# Side-chain requirements of a minibinder for a Pedobacter four-helix bundle

A binder lying across exposed helices must cover their nonpolar side chains while accommodating the charged and polar groups among them. The target here, a four-helix bundle protein from an unclassified Pedobacter (possibly one domain of it), posed that problem with a strip of aliphatic and aromatic residues bordered by lysine, arginine and glutamate. All structures and binding effects described here were predicted computationally, and none was measured.

Target sequence: MKGWQVSFKLSNEIDIIAKSFPRIELFSLANQIKKAADSVNLNIAEGCMGQSKAEFSRFLTYSVRSGLEVVSCLFMAFSRDYITETEFKRLYAEYEQLCKMISKLKNSL

Starting sequence of the 77-residue minibinder: MSDDDDDDDRRRRNRASADEVRAQVKRLRKQGYSDAELGRELIRMLAFLLDTGEIEPDAALAVVRAFLEKVLERRRQ

Backbone model:
Amino acid sequence: MKGWQVSFKLSNEIDIIAKSFPRIELFSLANQIKKAADSVNLNIAEGCMGQSKAEFSRFLTYSVRSGLEVVSCLFMAFSRDYITETEFKRLYAEYEQLCKMISKLKNSL
Amino acid sequence: MSDDDDDDDRRRRNRASADEVRAQVKRLRKQGYSDAELGRELIRMLAFLLDTGEIEPDAALAVVRAFLEKVLERRRQ
């Protein structure tokens, strides 16, 4: 599924950028953003394994929620100068597009 | 296949939820919340509304984009 593939690619990008955060963030912001990014992927996968369209739709909503949590963490990283405005805009745009793709899939059920 | 009444109710609910979130952000800003704090609170409210079904993903994404555009405009000054 294309949404899952994009989420996996983005989670790898998030893992890389989180490693660049100051060590004081290791168990806070860096951990939070990695968990949120992984949850986008896991919720899509779990929804695909579901037994009904309603269950699938619910997990896709959870996946969008997790994508917004990544955006929240990106906001905090940007406000703390851990990432540049260019990096922030790029990653926000990629997660926004991913969430729109997930929403389109949800609406098609 | 169109169910116009259900679609109108859905659109109205989405609009009401988005308006409520925007109003709360304005109130918090007047109380002195920073853009980072506002972003966190915005996402927290949207996550709750997504979980309860009171906002749909496309409407939530639109609220985030509008907020982000305002934040970036402010930083250019």

The binder met the target through its second and third helices. Each design introduced substitutions into the working design, meaning the best-ranked binder up to that point.

## Helix 3 position 61 and accompanying sites

Asp51→Ala/Leu61→Phe/Leu72→Tyr was predicted to be severely damaging. In the starting binder, Asp51 on helix 2 formed a salt bridge with target Arg65. On helix 3, Leu61 lay against target Cys99 and Lys100, and Leu72 against target Phe78, Glu85 and Lys89. The altered binder could not be placed reliably on the target, so its contacts were unknown and no single substitution could be blamed.

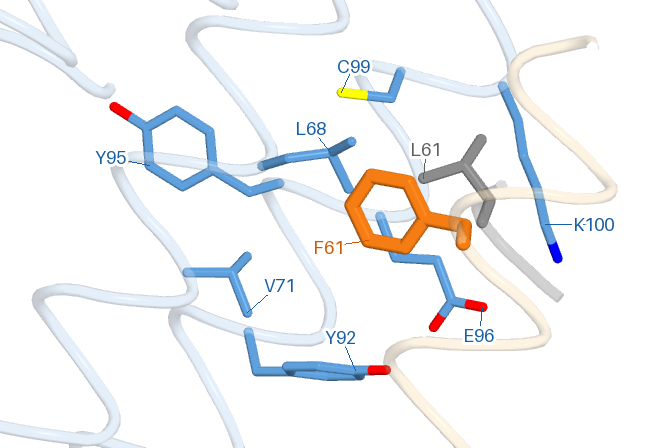
Leu61→Phe near target Tyr92, Cys99 and Lys100, with the old side chain in gray, the new one in orange and target residues in blue. The close-ups each come from a single predicted structure, whose polar contacts are dashed; the text goes by what most predictions agree on, which may be fewer bonds.

Leu50→His/Asp58→Leu/Leu61→Phe ranked far worse than the starting design. On helix 2, His50 kept the leucine's contact with target Thr61 but exchanged target Arg65 for Val64. On helix 3, Leu58 rested against target Lys100, giving up the aspartate's hydrogen bond to target Ser103, while Phe61 extended toward target Leu68, Val71 and Tyr92. The lost hydrogen bond and the added bulk may both have contributed.

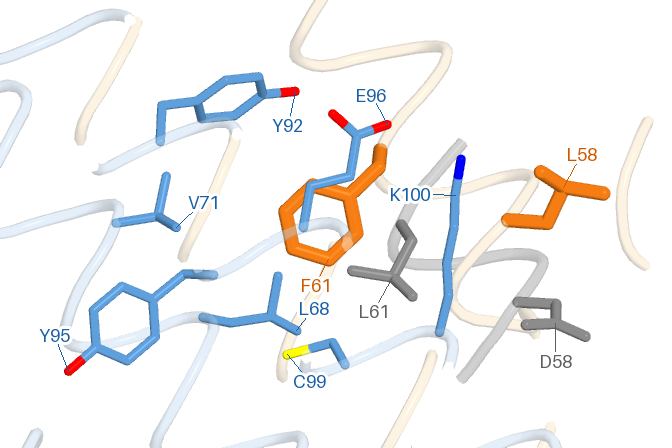
Leu61→Phe and Asp58→Leu, with target residues including Tyr92, Glu96 and Lys100.

Leu61→Phe alone was predicted to bind far worse. The ring retained contact with target Cys99, lost Lys100, and reached target Leu68, Val71, Tyr92, Tyr95 and Glu96, while a backbone hydrogen bond linked the residue to Tyr92. These wider contacts did not explain the decline, although a rigid ring may have fitted poorly in a space suited to leucine. This substitution could by itself have accounted for both preceding results.

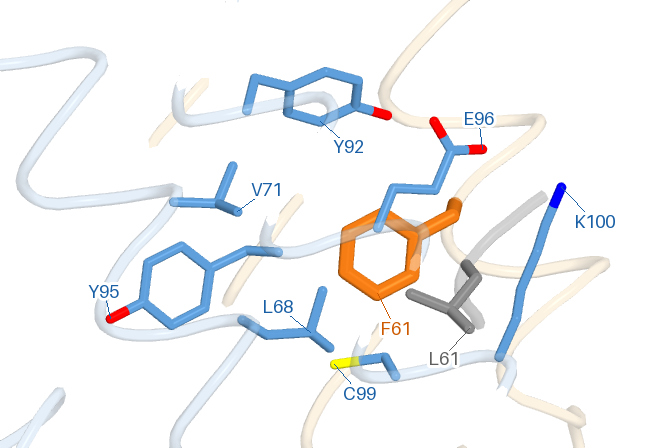
Leu61→Phe among target Leu68, Val71, Tyr92, Tyr95, Glu96, Cys99 and Lys100.

## Helix 1 and the helix 2 face

Arg12→Ala was predicted to be tolerated, with essentially no change in rank. Neither side chain at this helix 1 position made a lasting contact with the target, which probably explained why the charge was dispensable. The starting sequence remained the working design.

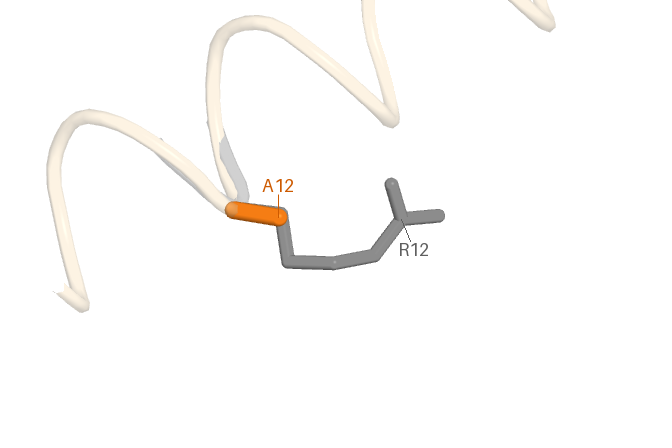
Arg12→Ala, with no target residue near enough to be drawn.

Ala47→Gly/Leu50→Glu/Phe67→Tyr ranked far worse. Binder Ala47 and Leu50 had both rested against target Arg65, with Leu50 also meeting target Thr61, while Phe67 on helix 3 had grazed target Phe75. No dependable bound arrangement emerged for the new sequence. Glycine tends to destabilize helices and glutamate put a charge in place of a nonpolar contact, but neither effect was isolated.

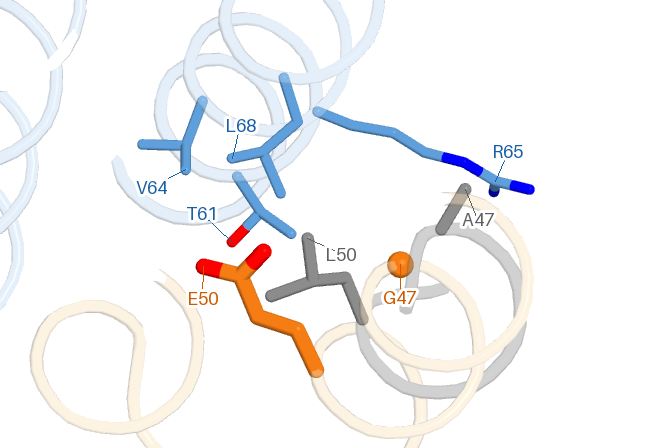
Leu50→Glu and Ala47→Gly beside target Thr61, Val64, Arg65 and Leu68.

Ile43→Val/Asp51→Asn/Phe67→Val was predicted to be strongly damaging. Val43 on helix 2 preserved the packing against target Leu68 and Ser72. Asn51 replaced the salt bridge to target Arg65 with a hydrogen bond, and Val67 lost the light contact with target Phe75. The reduced nonpolar bulk or the missing charge might have mattered, but these modest contact changes did not identify a cause.

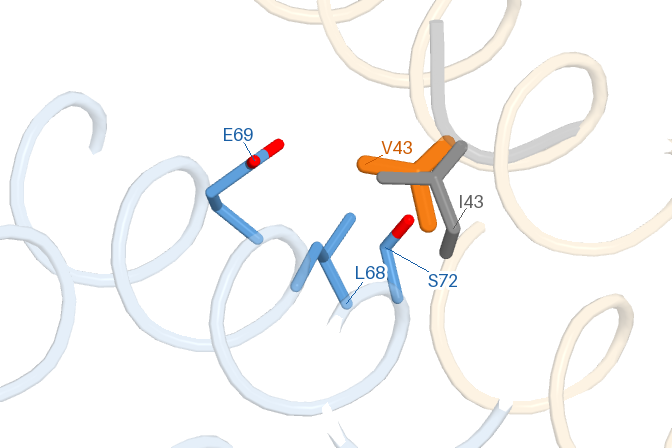
Ile43→Val opposite target Leu68, Glu69 and Ser72.

## The polar border and the middle of the interface

Arg40→Gln/Ala47→Gln/Pro57→Glu was predicted to be advantageous and became the working design. On helix 2, Arg40 had sat near the similarly charged target Arg80, whereas neutral Gln40 lay against target Met76. Gln47 stayed in contact with target Arg65 and added hydrogen bonds to that residue's backbone and to target Glu69. On helix 3, Glu57 preserved the proline's contacts with target Val64 and Lys106, adding a salt bridge to that lysine and a hydrogen bond to target Thr61.

Relief of repulsion and better polar pairing plausibly outweighed the packing lost at binder Leu50 and Val71. The three substitutions were carried forward together, with their individual shares unresolved.

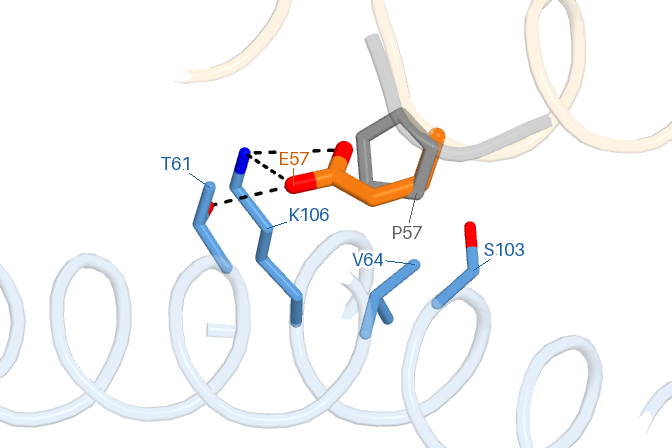
Pro57→Glu with target Thr61, Val64, Ser103 and Lys106.

Val64→Ile/Arg65→Tyr/Phe67→Met, all on helix 3, ranked far worse than the new working design. Binder position 64 moved from target Tyr92 to target Val71 and Phe75. Tyr65 lay against target Lys89 and Tyr92 without the arginine's salt bridge to target Glu96, and Met67 kept the contact with target Phe75. The binder shifted as a whole, separating its Ile43 from target Leu68 and its Gln47 from target Arg65. Repacking one helix thus appeared to have disturbed the fit of the other.

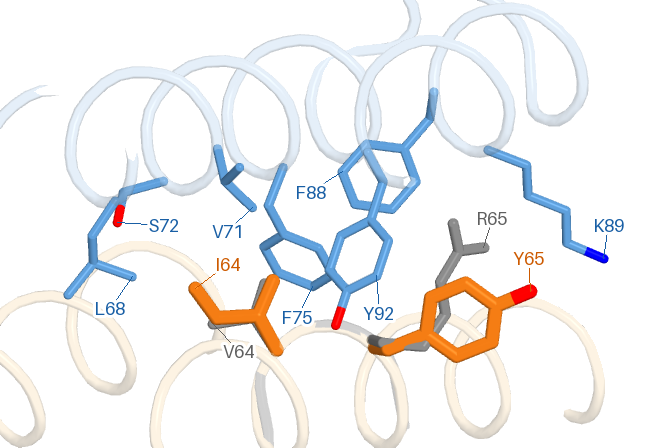
Val64→Ile and Arg65→Tyr near target Val71, Phe75, Lys89 and Tyr92, with the old binder superimposed on the new pose.

Ile43→Gln/Gln47→Met/Arg65→Pro was predicted to bind far worse, and the modelled complex was too uncertain to interpret. Binder Ile43 had covered target Leu68, Val71, Ser72 and Phe75, a largely nonpolar patch that probably suited glutamine poorly. Methionine could not reproduce the hydrogen bonds of Gln47, and proline removed the charge that paired with target Glu96 while risking a kink in helix 3. Any of these could have contributed.

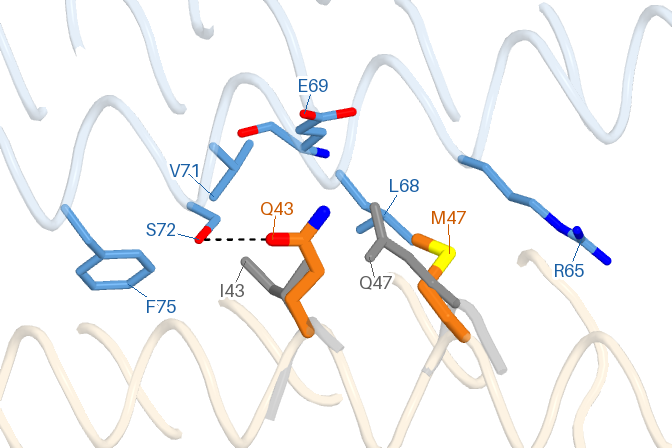
Ile43→Gln and Gln47→Met facing target Arg65, Leu68, Glu69, Val71, Ser72 and Phe75.

## The aromatic patch and its neighbors

Leu72→Phe was predicted to bind better and was adopted into the working design. In the preceding working design, this leucine near the end of helix 3 reached only target Glu85 and Lys89. Phenylalanine retained both and also engaged target Phe78 and Phe88, suggesting that its broad nonpolar ring filled out the aromatic cluster. Elsewhere, binder Val71 regained target Phe75, while binder Val64 and Arg65 lost their contacts with target Tyr92.

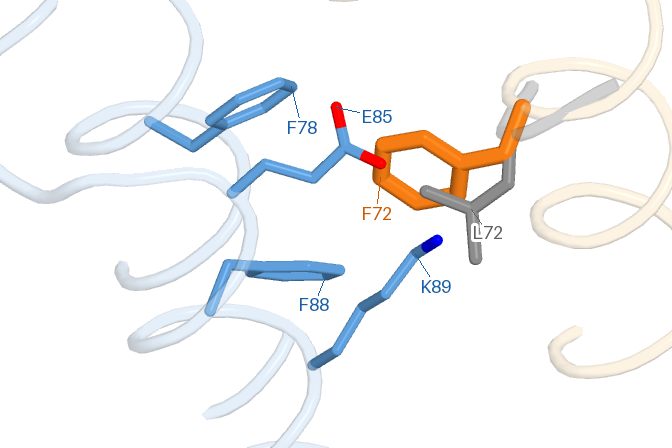
Leu72→Phe among target Phe78, Glu85, Phe88 and Lys89.

Asp5→Glu/Ile43→Val/Arg65→His ranked about level with this working design and was not retained. Position 5 on helix 1 had no persistent target contact in either form. Val43 held target Leu68 and Ser72 but no longer reached target Val71. His65 replaced the salt bridge to target Glu96 with hydrogen bonds to target Tyr92 and Glu96, which may have been a roughly even exchange.

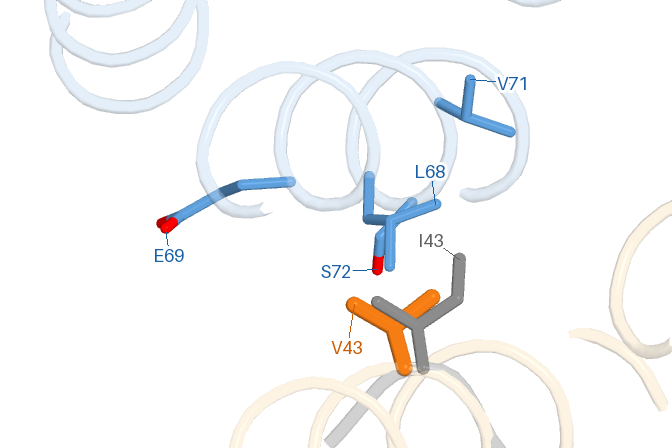
Ile43→Val beside target Leu68, Glu69, Val71 and Ser72.

Leu68→Ile on helix 3 was predicted to be tolerated, leaving the working design unchanged. Both isomers nestled against target Phe75, Phe88 and Tyr92. Target Phe75 lost its contact with binder Val71 but gained binder Ala36 and Ile43, so the patch seemed able to absorb a change in branching through small adjustments.

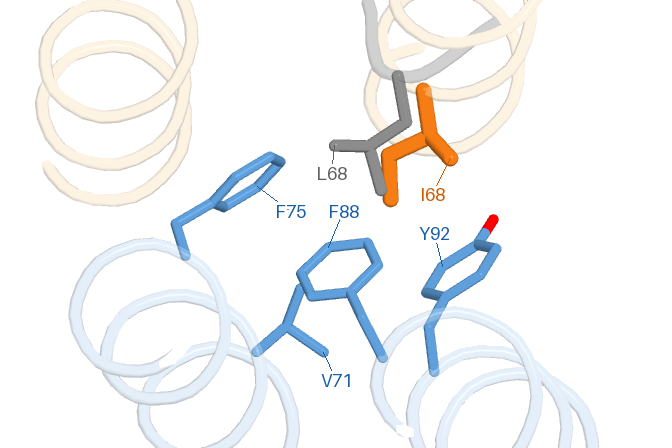
Leu68→Ile with target Val71, Phe75, Phe88 and Tyr92.

Asp7→Pro/Ile43→Val/Arg65→His was predicted to bind about as well as the working design and was set aside. Val43 again fell short of target Val71, and His65 again hydrogen-bonded to target Tyr92 and Glu96. Neither aspartate nor proline at position 7 engaged the target steadily, so any distortion early in helix 1 probably had little bearing on the interface.

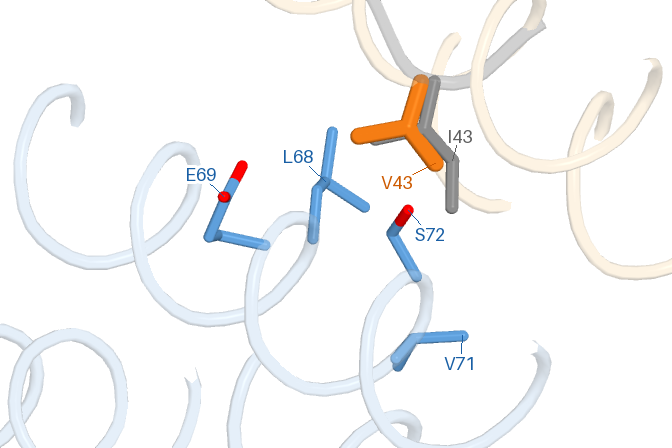
Ile43→Val and the neighboring target residues Leu68, Glu69, Val71 and Ser72.

Arg65→His alone ranked about the same and was not carried forward. The binder's arginine had paired with target Glu96 but also lay near the positive charge of target Lys100. Histidine, which is mostly neutral, avoided that opposition and hydrogen-bonded to target Tyr92 and Glu96. These changes plausibly offset the loss of the salt bridge.

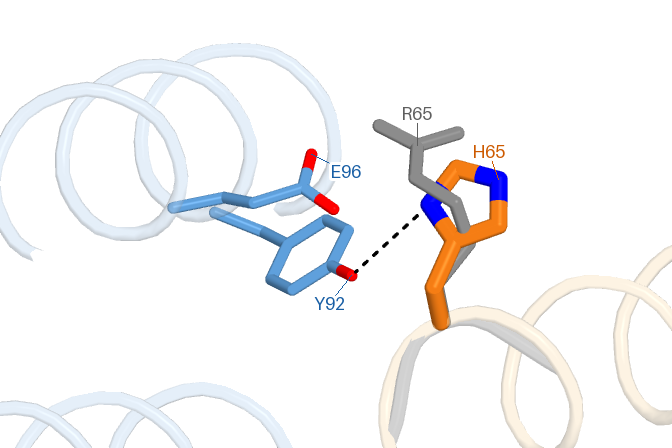
Arg65→His facing target Tyr92 and Glu96.

Asp51→Gly/Arg65→His/Leu68→Ile was predicted to be tolerated, without displacing the working design. Gly51 lost the salt bridge to target Arg65 and only brushed that residue. His65 hydrogen-bonded to target Glu96, and Ile68 maintained the packing against target Phe75, Phe88 and Tyr92. The Asp51 salt bridge therefore appeared dispensable in this setting, perhaps because binder Gln47 still hydrogen-bonded to target Arg65.

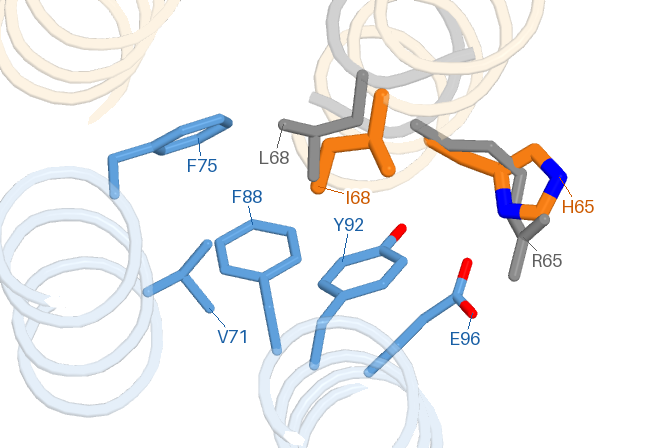
Leu68→Ile and Arg65→His with target Val71, Phe75, Phe88, Tyr92 and Glu96.

Phe72→Lys was predicted to be severely damaging. The ring's packing against target Phe78, Glu85, Phe88 and Lys89 dwindled to a glancing contact with Lys89, and binder Val71 parted from target Phe75. The lysine formed no salt bridge with target Glu85. Despite the charged residues around it, this site appeared to reward nonpolar surface.

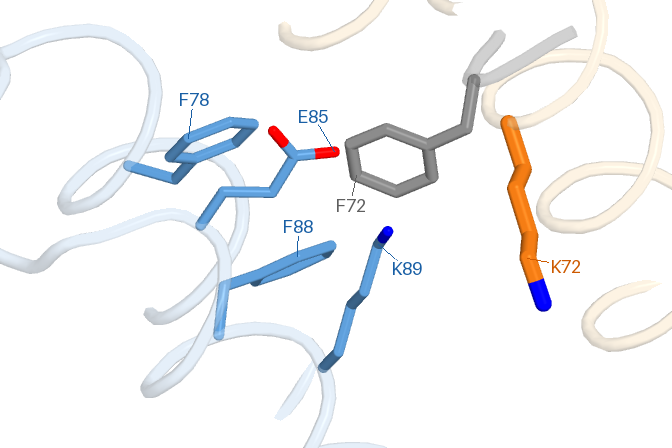
Phe72→Lys near target Phe78, Glu85, Phe88 and Lys89.

## The two ends of the binding face

Gln47→Glu/Glu57→Gln/Phe72→Lys ranked far worse, and no credible placement on the target was obtained. Glu47 put a negative charge where glutamine had hydrogen-bonded to target Glu69, and Gln57 removed the charge that had paired with target Lys106. Both were plausible liabilities, but Phe72→Lys had already caused a large predicted loss alone, so their cost could not be established.

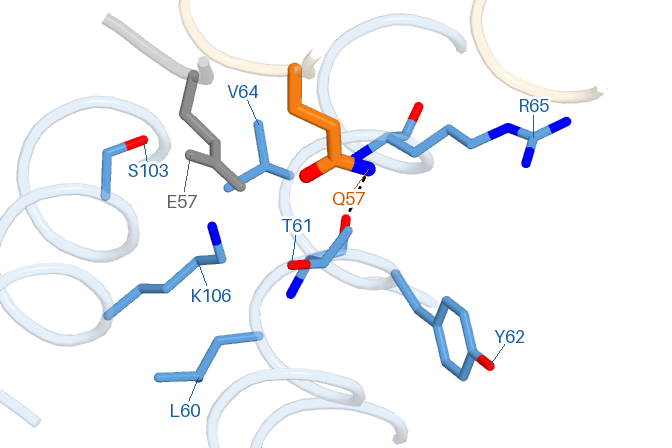
Glu57→Gln, with target residues including Thr61, Val64, Ser103 and Lys106.

Leu50→Met on helix 2 was predicted to bind worse. In the working design, leucine only skimmed target Thr61, Val64, Arg65 and Leu68, whereas methionine settled against target Val64, Arg65 and Leu68. The closer packing did not account for the result, though ordering a more flexible side chain may have carried a cost.

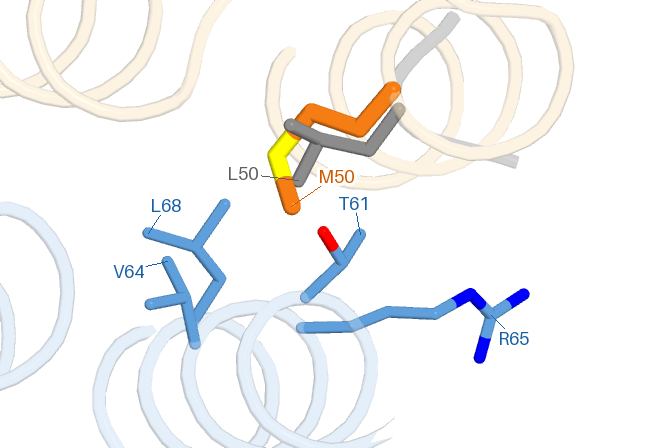
Leu50→Met opposite target Thr61, Val64, Arg65 and Leu68.

Leu68→Val ranked about level with the working design and was not adopted. The shorter side chain kept target Phe75 and Tyr92 but no longer reached target Phe88. Binder Val71 lost target Phe75, while binder Val64 and Arg65 regained contacts with target Tyr92, possibly compensating for the smaller residue.

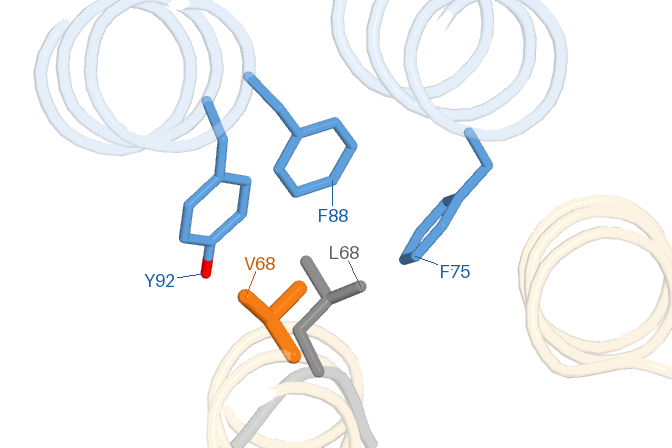
Leu68→Val beside target Phe75, Phe88 and Tyr92.

## The interface as a whole

The best design overall carried Arg40→Gln/Ala47→Gln/Pro57→Glu/Leu72→Phe. It ranked far better than the start, and its interface was predicted with confidence.

Final sequence: MSDDDDDDDRRRRNRASADEVRAQVKRLRKQGYSDAELGQELIRMLQFLLDTGEIEEDAALAVVRAFLEKVFERRRQ

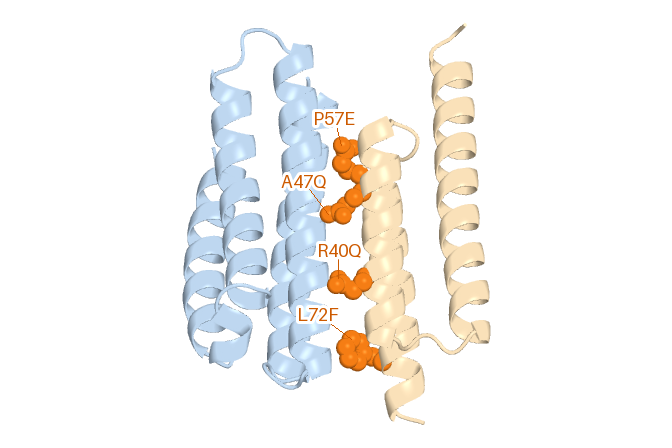
The final complex, with the target in pale blue, the binder in pale orange and the side chains that differ from the start as orange spheres.

The predictions favored a nonpolar core with matched polar groups at its edges. The clearest preferences were phenylalanine at binder position 72, against target Phe78 and Phe88, and leucine rather than phenylalanine at position 61, against target Cys99 and Lys100. Position 68 accepted leucine, isoleucine or valine against target Phe75 and Tyr92, and position 43 accepted isoleucine or valine against target Leu68 and Ser72.

At the edges, the predictions favored, as a set, neutral Gln40 near target Met76 and Arg80, hydrogen-bonding Gln47 beside target Arg65 and Glu69, and acidic Glu57 opposite target Lys106. Either arginine or histidine at binder position 65 served target Glu96, while Asp51 appeared optional in the final background and the tested helix 1 positions mattered little.

The predictions disfavored lysine at binder position 72, phenylalanine at 61 and, less strongly, methionine at 50. Every design that replaced binder Phe67 or put proline or glycine at positions 65 or 47, respectively, also ranked far worse, although always alongside other substitutions. Additional contacts alone did not ensure better predicted binding, which appeared to depend on matching each side chain's size and polarity to its site.